The target is a MarR family transcription regulator from Lactobacillaceae.

Target sequence: MKTTTIRPLEDHVCFSTYTTVHAIQRLYQPTLTAHRLTYPQYLVLVALYATPPHAVTVKTLSTQLNLSTGTLTPVLQRMTQAGLITRHRNPQDERSILLTLTPQGTATRLALNDLPDLLTAKGGLNQSEWAQLTQLMTKLMTNLTR

Starting minibinder: EDEEDRKLKKVAIVYPDGEVYMKKYKKGKGTKEDPEKYAPDPPNPNEDYYVVFVYIDKNGILRKELKEYKRQ

In silico complex, binder last:
Amino acid sequence: MKTTTIRPLEDHVCFSTYTTVHAIQRLYQPTLTAHRLTYPQYLVLVALYATPPHAVTVKTLSTQLNLSTGTLTPVLQRMTQAGLITRHRNPQDERSILLTLTPQGTATRLALNDLPDLLTAKGGLNQSEWAQLTQLMTKLMTNLTR
Amino acid sequence: EDEEDRKLKKVAIVYPDGEVYMKKYKKGKGTKEDPEKYAPDPPNPNEDYYVVFVYIDKNGILRKELKEYKRQ
């Protein structure tokens, strides 16, 4: 009788999550490359555009994206050099740095507004399945980040 | 050069404070001749604004053009 089962790689949820994220990024890659963006830079544009005047602190962005400031700093420096964002002292708090979209950054974000439609069109899930997936992923993420 | 093969998806008016007003097109349209005829009227024409044209090129890639409008 068998007392231990070695699960094949495809049965691990961590592997499934890992490969799904990579598949999504590959799906977006031709469009992101055409705009000279990496996936983290795309996420920064999404987060900055959420609420006018499209300004957030670096700390707020770090929390929203669940990325350390150390990971974000080089991403933001490259986006500044590309003319997509500006960085300036927060007039409400001189100790913090505000990030704002430039007109070119806003235009890029607007052009990419429909990028997630690539995933919806190819993903093969119906509306109920997308909702269930989102609910389960949110529950998992929330429990892992407590 | 191959502008007839691209199709307009959206036109947005963007103000400096970040407010955006947009019109979407379900079936793309060519933009080579005068893309401004497809822009919505700006809600505040007496302020500076940008018009952002979003289109799909012949290869199916989302692209943008940006044009600045200064008040008198």
């Amino acid at each position: 009788m068998k007392t231990t089962t070695i699960r094949p790689l495809e049965d691990h949820v961590c592997f499934s999550t890992y490969t799904t994220v990579h598949a999504i990024q590959r799906l977006y890659q031709p469009t992101l490359t055409a705009h000279r963006l990496t996936y983290p830079q795309y996420l920064v544009l999404v987060a900055l555009y959420a609420t006018p005047p499209h300004a957030v602190t670096v700390k707020t962005l770090s929390t929203q994206l669940n990325l350390s400031t150390g990971t974000l700093t080089p991403v933001l420096q490259r986006m500044t050099q590309a003319g997509l964002i500006t960085r300036h002292r927060n007039p409400q708090d001189e100790r913090s740095i505000l990030l704002t979209l430039t007109p070119q950054g806003t235009a890029t974000r607007l052009a990419l507004n429909d990028l997630p439609d690539l995933l919806t069109a190819k993903g093969g899930l119906n509306q109920s399945e997308w909702a269930q997936l989102t609910q389960l992923m949110t529950k998992l993420m929330t429990n892992l980040t407590r | 050069e191959d502008e007839e093969d691209r199709k307009l998806k959206k036109v947005a008016i963007v103000y400096p404070d970040g407010e955006v007003y947009m019109k979407k097109y379900k079936k793309g349209k060519g933009t080579k001749e005068d893309p401004e005829k497809y822009a919505p009227d700006p809600p505040n024409p007496n302020e500076d604004y940008y018009v952002v044209f979003v289109y799909i090129d012949k290869n199916g890639i989302l692209r943008k053009e940006l044009k600045e409008y200064k008040r008198q």

Every structure and outcome here is a prediction, and none rests on a binding measurement.

The first mutant is K64F. The binder's K64 lies against the target's A107, T108 and A111 and hydrogen-bonds to T108. The modelled interface deteriorates sharply, and the binder can no longer be placed with confidence. A rigid ring cannot supply that hydrogen bond and may fit poorly where a flexible lysine lay.

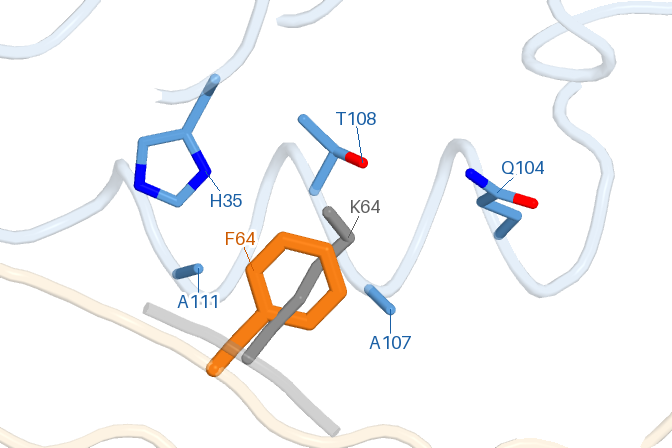
K64F near the target's A107, T108 and A111, with the old side chain in gray, the new one in orange and target residues in blue. Dashes in these pictures mark polar contacts in a single prediction; the text counts only contacts that most of the models share.

K9F replaces a binder lysine that grazes the target's D114. Predicted binding is weaker. The phenylalanine makes fuller contact with D114, but an acidic residue probably prefers a positive neighbor to an aromatic one.

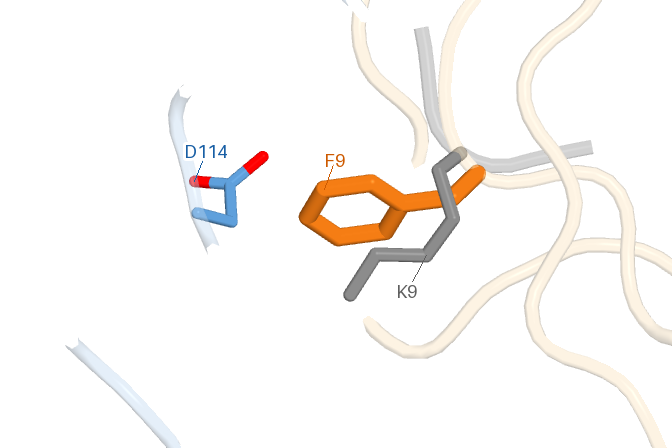
K9F beside the target's D114.

The binder's V54 rests on the target's A111, and V54A shortens it. Computed binding goes down steeply, leaving no reliable bound arrangement. Valine's branches may be needed to reach the small alanine opposite, or to support the binder's own sheet.

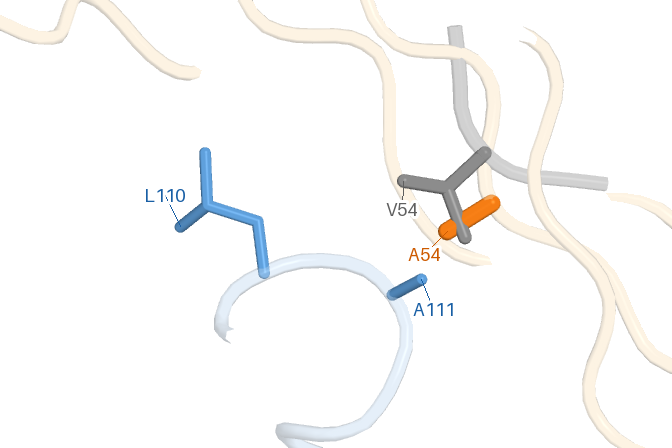
V54A with the target's L110 and A111.

D17L alters a binder loop residue that only brushes the target's P53. The mutant comes out far behind in the prediction, and its placement becomes uncertain. So faint an original contact does not explain the loss.

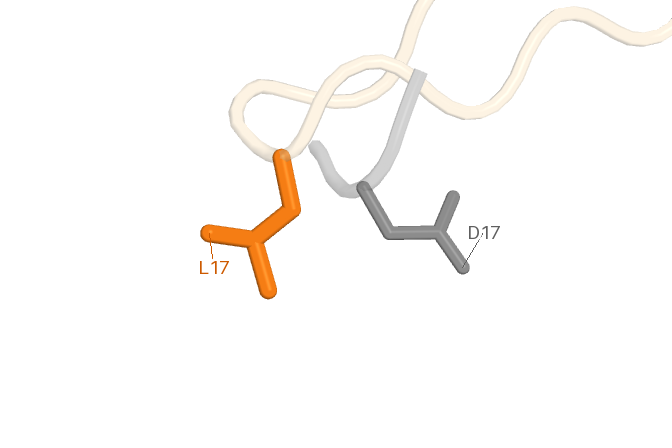
D17L, with no target residue near enough to draw.

V20I enlarges a binder valine that sits against the target's Y49 and L110. Predicted binding is about the same. Isoleucine keeps both partners and reaches T106, while the binder's V14 picks up the target's P103. The site seems to have room for the extra carbon without rewarding it, and the lead keeps valine.

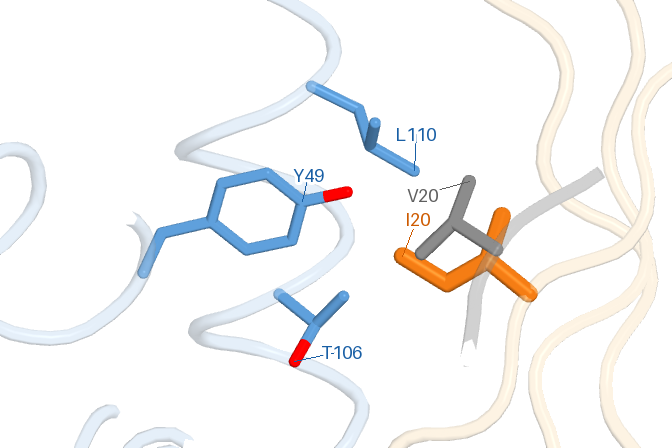
V20I among the target's Y49, T106 and L110.

Next door, E19M replaces a binder glutamate that has no lasting contact with the target. Computed binding goes down. Methionine finds no steady partner either, so the contacts leave the drop unexplained.

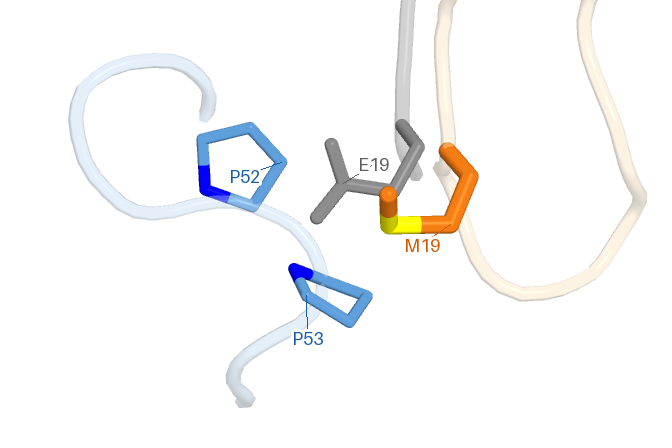
E19M with the target's P52 and P53.

L62I changes a binder leucine whose side chain meets the target's D114 and whose backbone hydrogen-bonds to H35. The prediction hardly moves, and the change is set aside. The backbone bond survives, the side chain now meets A111 in place of D114, and the binder's V14 again gains P103. One greasy side chain appears to serve about as well as the other.

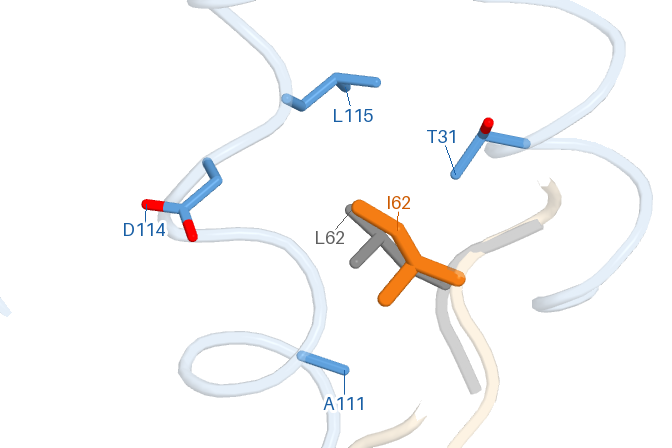
L62I with the target's T31, A111, D114 and L115.

The binder's L66 only skims the target's P103, Q104 and A107. With L66M, the modelled interface improves, and this mutant becomes the current lead. Methionine settles against all three, probably because its unbranched chain reaches further and bends more freely. The binder's V14 also gains P103, though that contact has already appeared without any benefit.

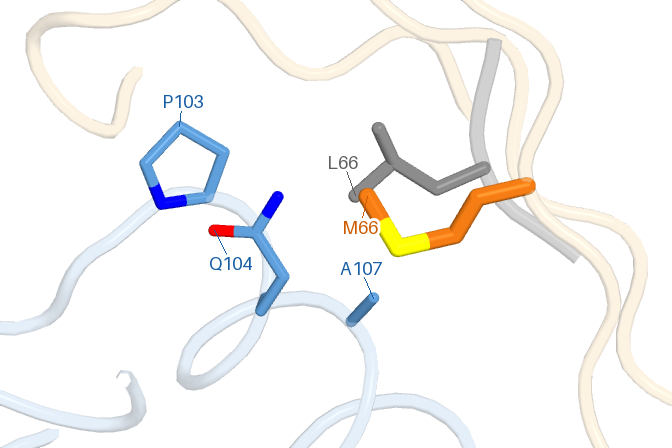
L66M facing the target's P103, Q104 and A107.

K10M removes a binder lysine that hydrogen-bonds to the backbone of the target's L110. Predicted binding is stronger, so the change joins L66M in the lead. Methionine lies against L110 and N113, and the binder's L62 gains contact with the target's T31. Covering this patch with a nonpolar chain may be worth more than a hydrogen bond for which water competes.

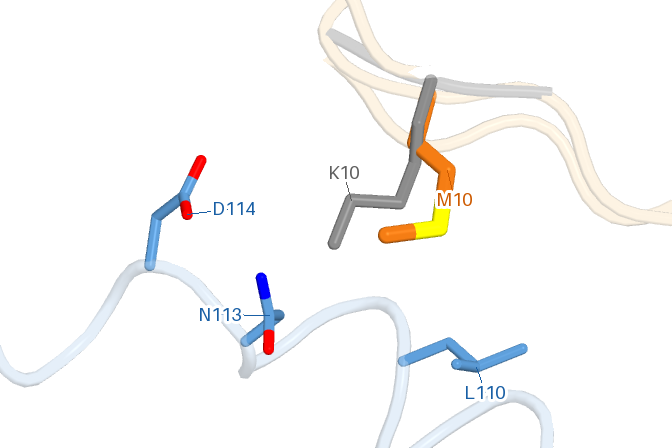
K10M with the target's L110, N113 and D114.

In the current lead, the binder's L62 touches the target's T31, D114 and L115 and keeps its backbone bond to H35. L62S puts a small polar residue there, and it comes out ahead in the prediction and is carried forward. Serine retains the backbone bond and adds hydrogen bonds to H35 and to the backbone of A111. Elsewhere, the binder's V20 gains contact with Y49 and its I61 with T31, while its K9 loses a salt bridge to D114. The likely advantage is a hydroxyl that links two parts of the target, which neither leucine nor isoleucine can offer.

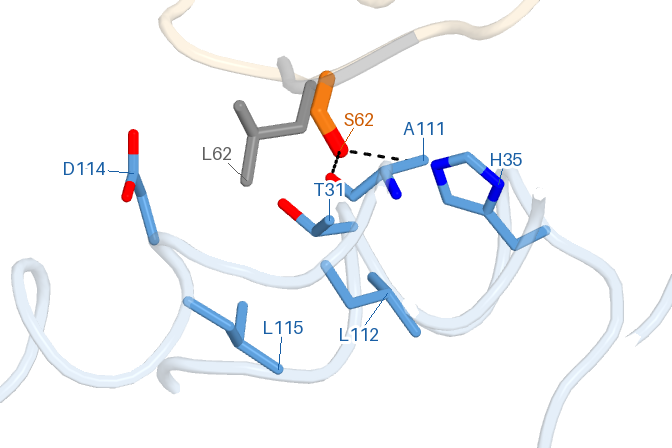
L62S with the target's H35, A111 and neighboring residues.

K64T revisits the binder lysine that spans the target's A107, T108 and A111 and hydrogen-bonds to T108. The modelled interface deteriorates. Threonine reaches only A111, the hydrogen bond is gone, and the binder's V14 loses P103. Taken with K64F, this suggests the site needs length and flexibility together with a polar tip.

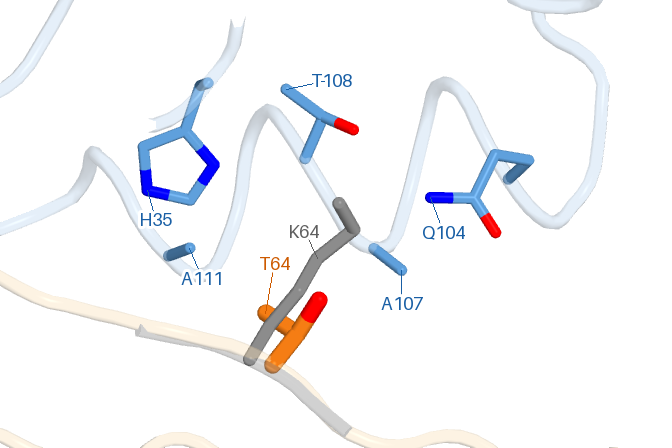
K64T with the target's A107, T108 and A111.

R63E reverses the charge of a binder arginine in light contact with the target's A34 and H35. Computed binding stays level, and the lead is unchanged. Glutamate just brushes H35, so charge seems to matter little at this fringe position.

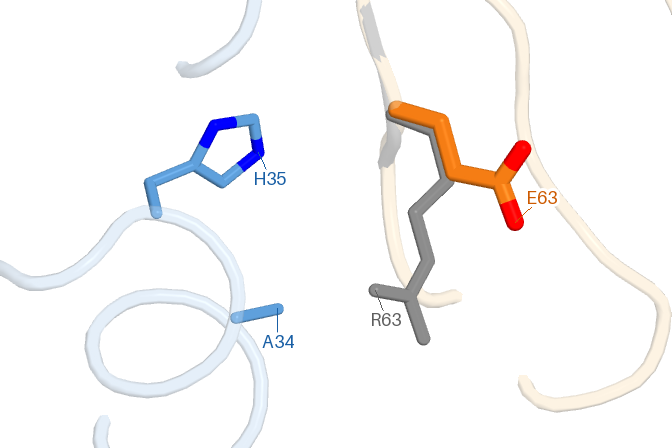
R63E near the target's A34 and H35.

The binder's Y50 leans on the target's P103. After Y50D, predicted binding is much weaker. Aspartate hardly reaches the proline. Aromatic rings stack well against proline, and a short, charged side chain is probably a poor substitute for that broad surface.

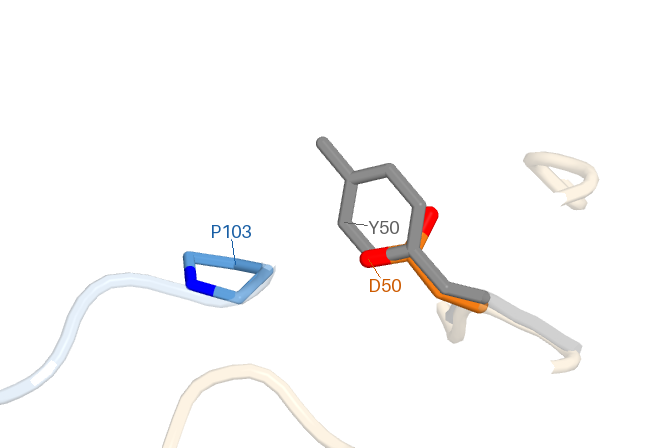
Y50D opposite the target's P103.

D17Y returns to the binder's loop aspartate, which has no steady target contact in the current lead. The mutant comes out even in the prediction and is not kept. Tyrosine makes no lasting contact either. Aspartate is evidently not essential in this lead, so the earlier loss may be particular to leucine or to the starting design.

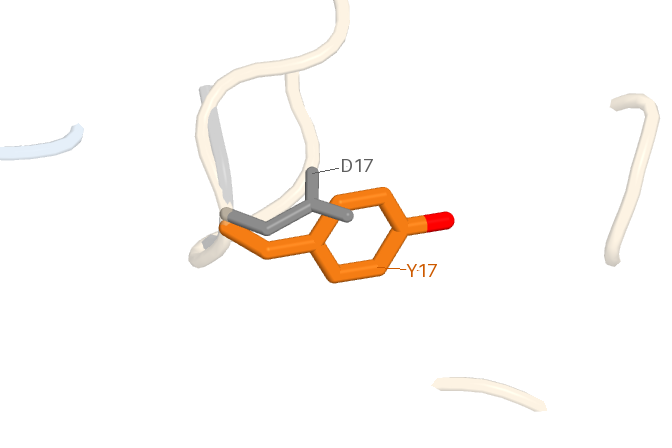
D17Y, with no target residue within drawing range.

A12I adds bulk to a binder alanine that lightly touches the target's L110. Computed binding falls a long way. Isoleucine does press against L110, but the binder's M10 loses L110 and N113, and its V20 loses Y49. New contacts form from the binder's K24, R63 and K64 to the target's D114 (a salt bridge), A34 and H35, respectively. The larger side chain seems to act as a wedge, shifting the binder off better contacts.

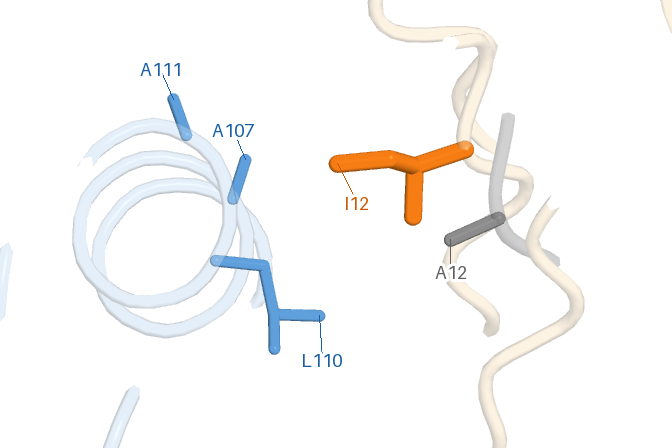
A12I with the target's A107, L110 and A111.

R63I tries a hydrophobic residue in place of the binder arginine that skims the target's A34 and H35. The modelled interface is no better or worse, and arginine stays. Like glutamate, isoleucine only grazes H35, which suggests this side chain contributes little.

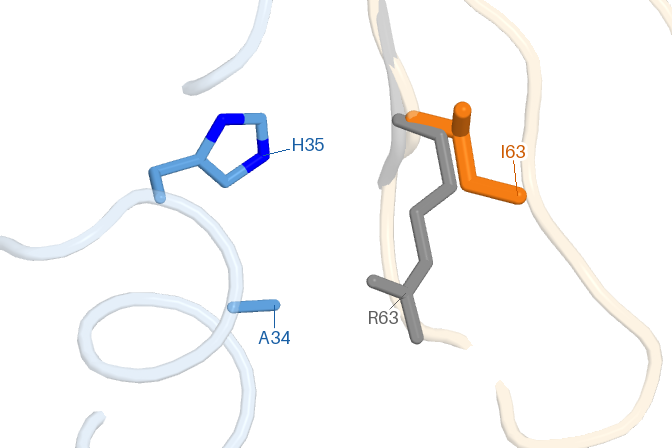
R63I near the target's A34 and H35.

Y50F strips the hydroxyl from the binder tyrosine resting on the target's P103. Predicted binding holds steady, and the lead keeps tyrosine. Phenylalanine maintains the contact. Set beside Y50D, this points to the ring as the useful part.

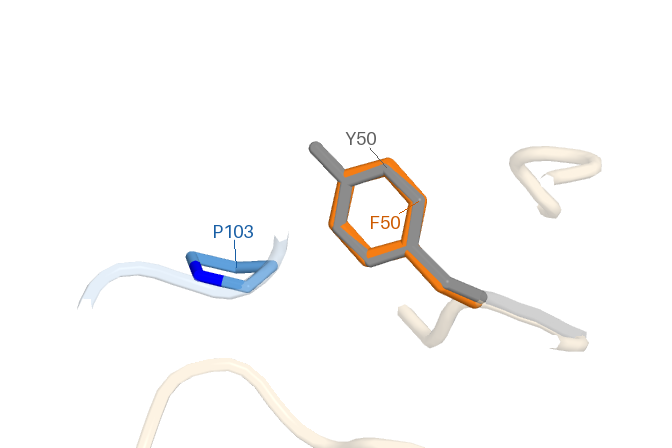
Y50F opposite the target's P103.

G60A adds a methyl group to a binder glycine that lies just within reach of the target's T31. The modelled interface deteriorates badly, and no trustworthy complex emerges. There may be no room for a side chain, or the backbone may need a shape that only glycine adopts easily.

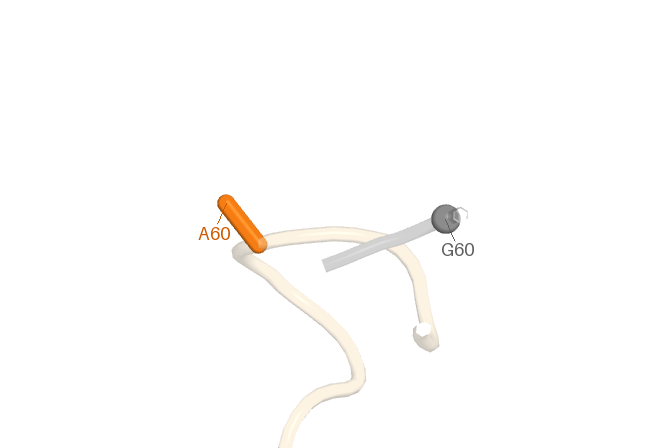
G60A laid onto the earlier design's pose, with no target residue close enough to draw.

The best design overall carries K10M/L62S/L66M. It comes out far ahead of the start in the prediction, and its interface is modelled with confidence.

Final sequence: EDEEDRKLKMVAIVYPDGEVYMKKYKKGKGTKEDPEKYAPDPPNPNEDYYVVFVYIDKNGISRKEMKEYKRQ

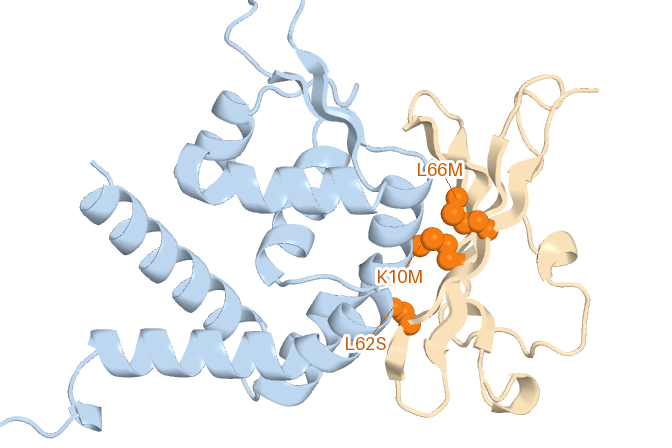
The final complex, with the target in pale blue, the binder in pale orange and the side chains that differ from the start as orange spheres.

The predictions favor a binder that lays a largely nonpolar sheet along the target's helix from P103 to N113. On the binder, that means flexible methionines at 10 (against L110 and N113) and 66 (against P103, Q104 and A107), an aromatic ring at 50 over P103, valine at 54 on A111, and valine or isoleucine at 20 against Y49 and L110. The binder's V14 covers P103 and T106, its V52 covers A107, and its I61 covers P30 and T31, though none of these three was varied.

Polar groups are favored where they have well-placed partners: serine at binder position 62 bonds to the target's H35 and the backbone of A111, and lysine at 64 stretches along the helix and bonds to T108. Binder position 63 tolerates positive, negative and nonpolar side chains alike.

The predictions argue against adding bulk at the binder's A12 or G60, trimming V54, putting aspartate at 50, or swapping K64 for a ring or a short side chain. Hydrophobic residues at the margins are no safe bet either, since K9F, D17L and E19M all lower computed binding. Added contact seems to help only when it suits the opposing surface and leaves the neighboring contacts in place.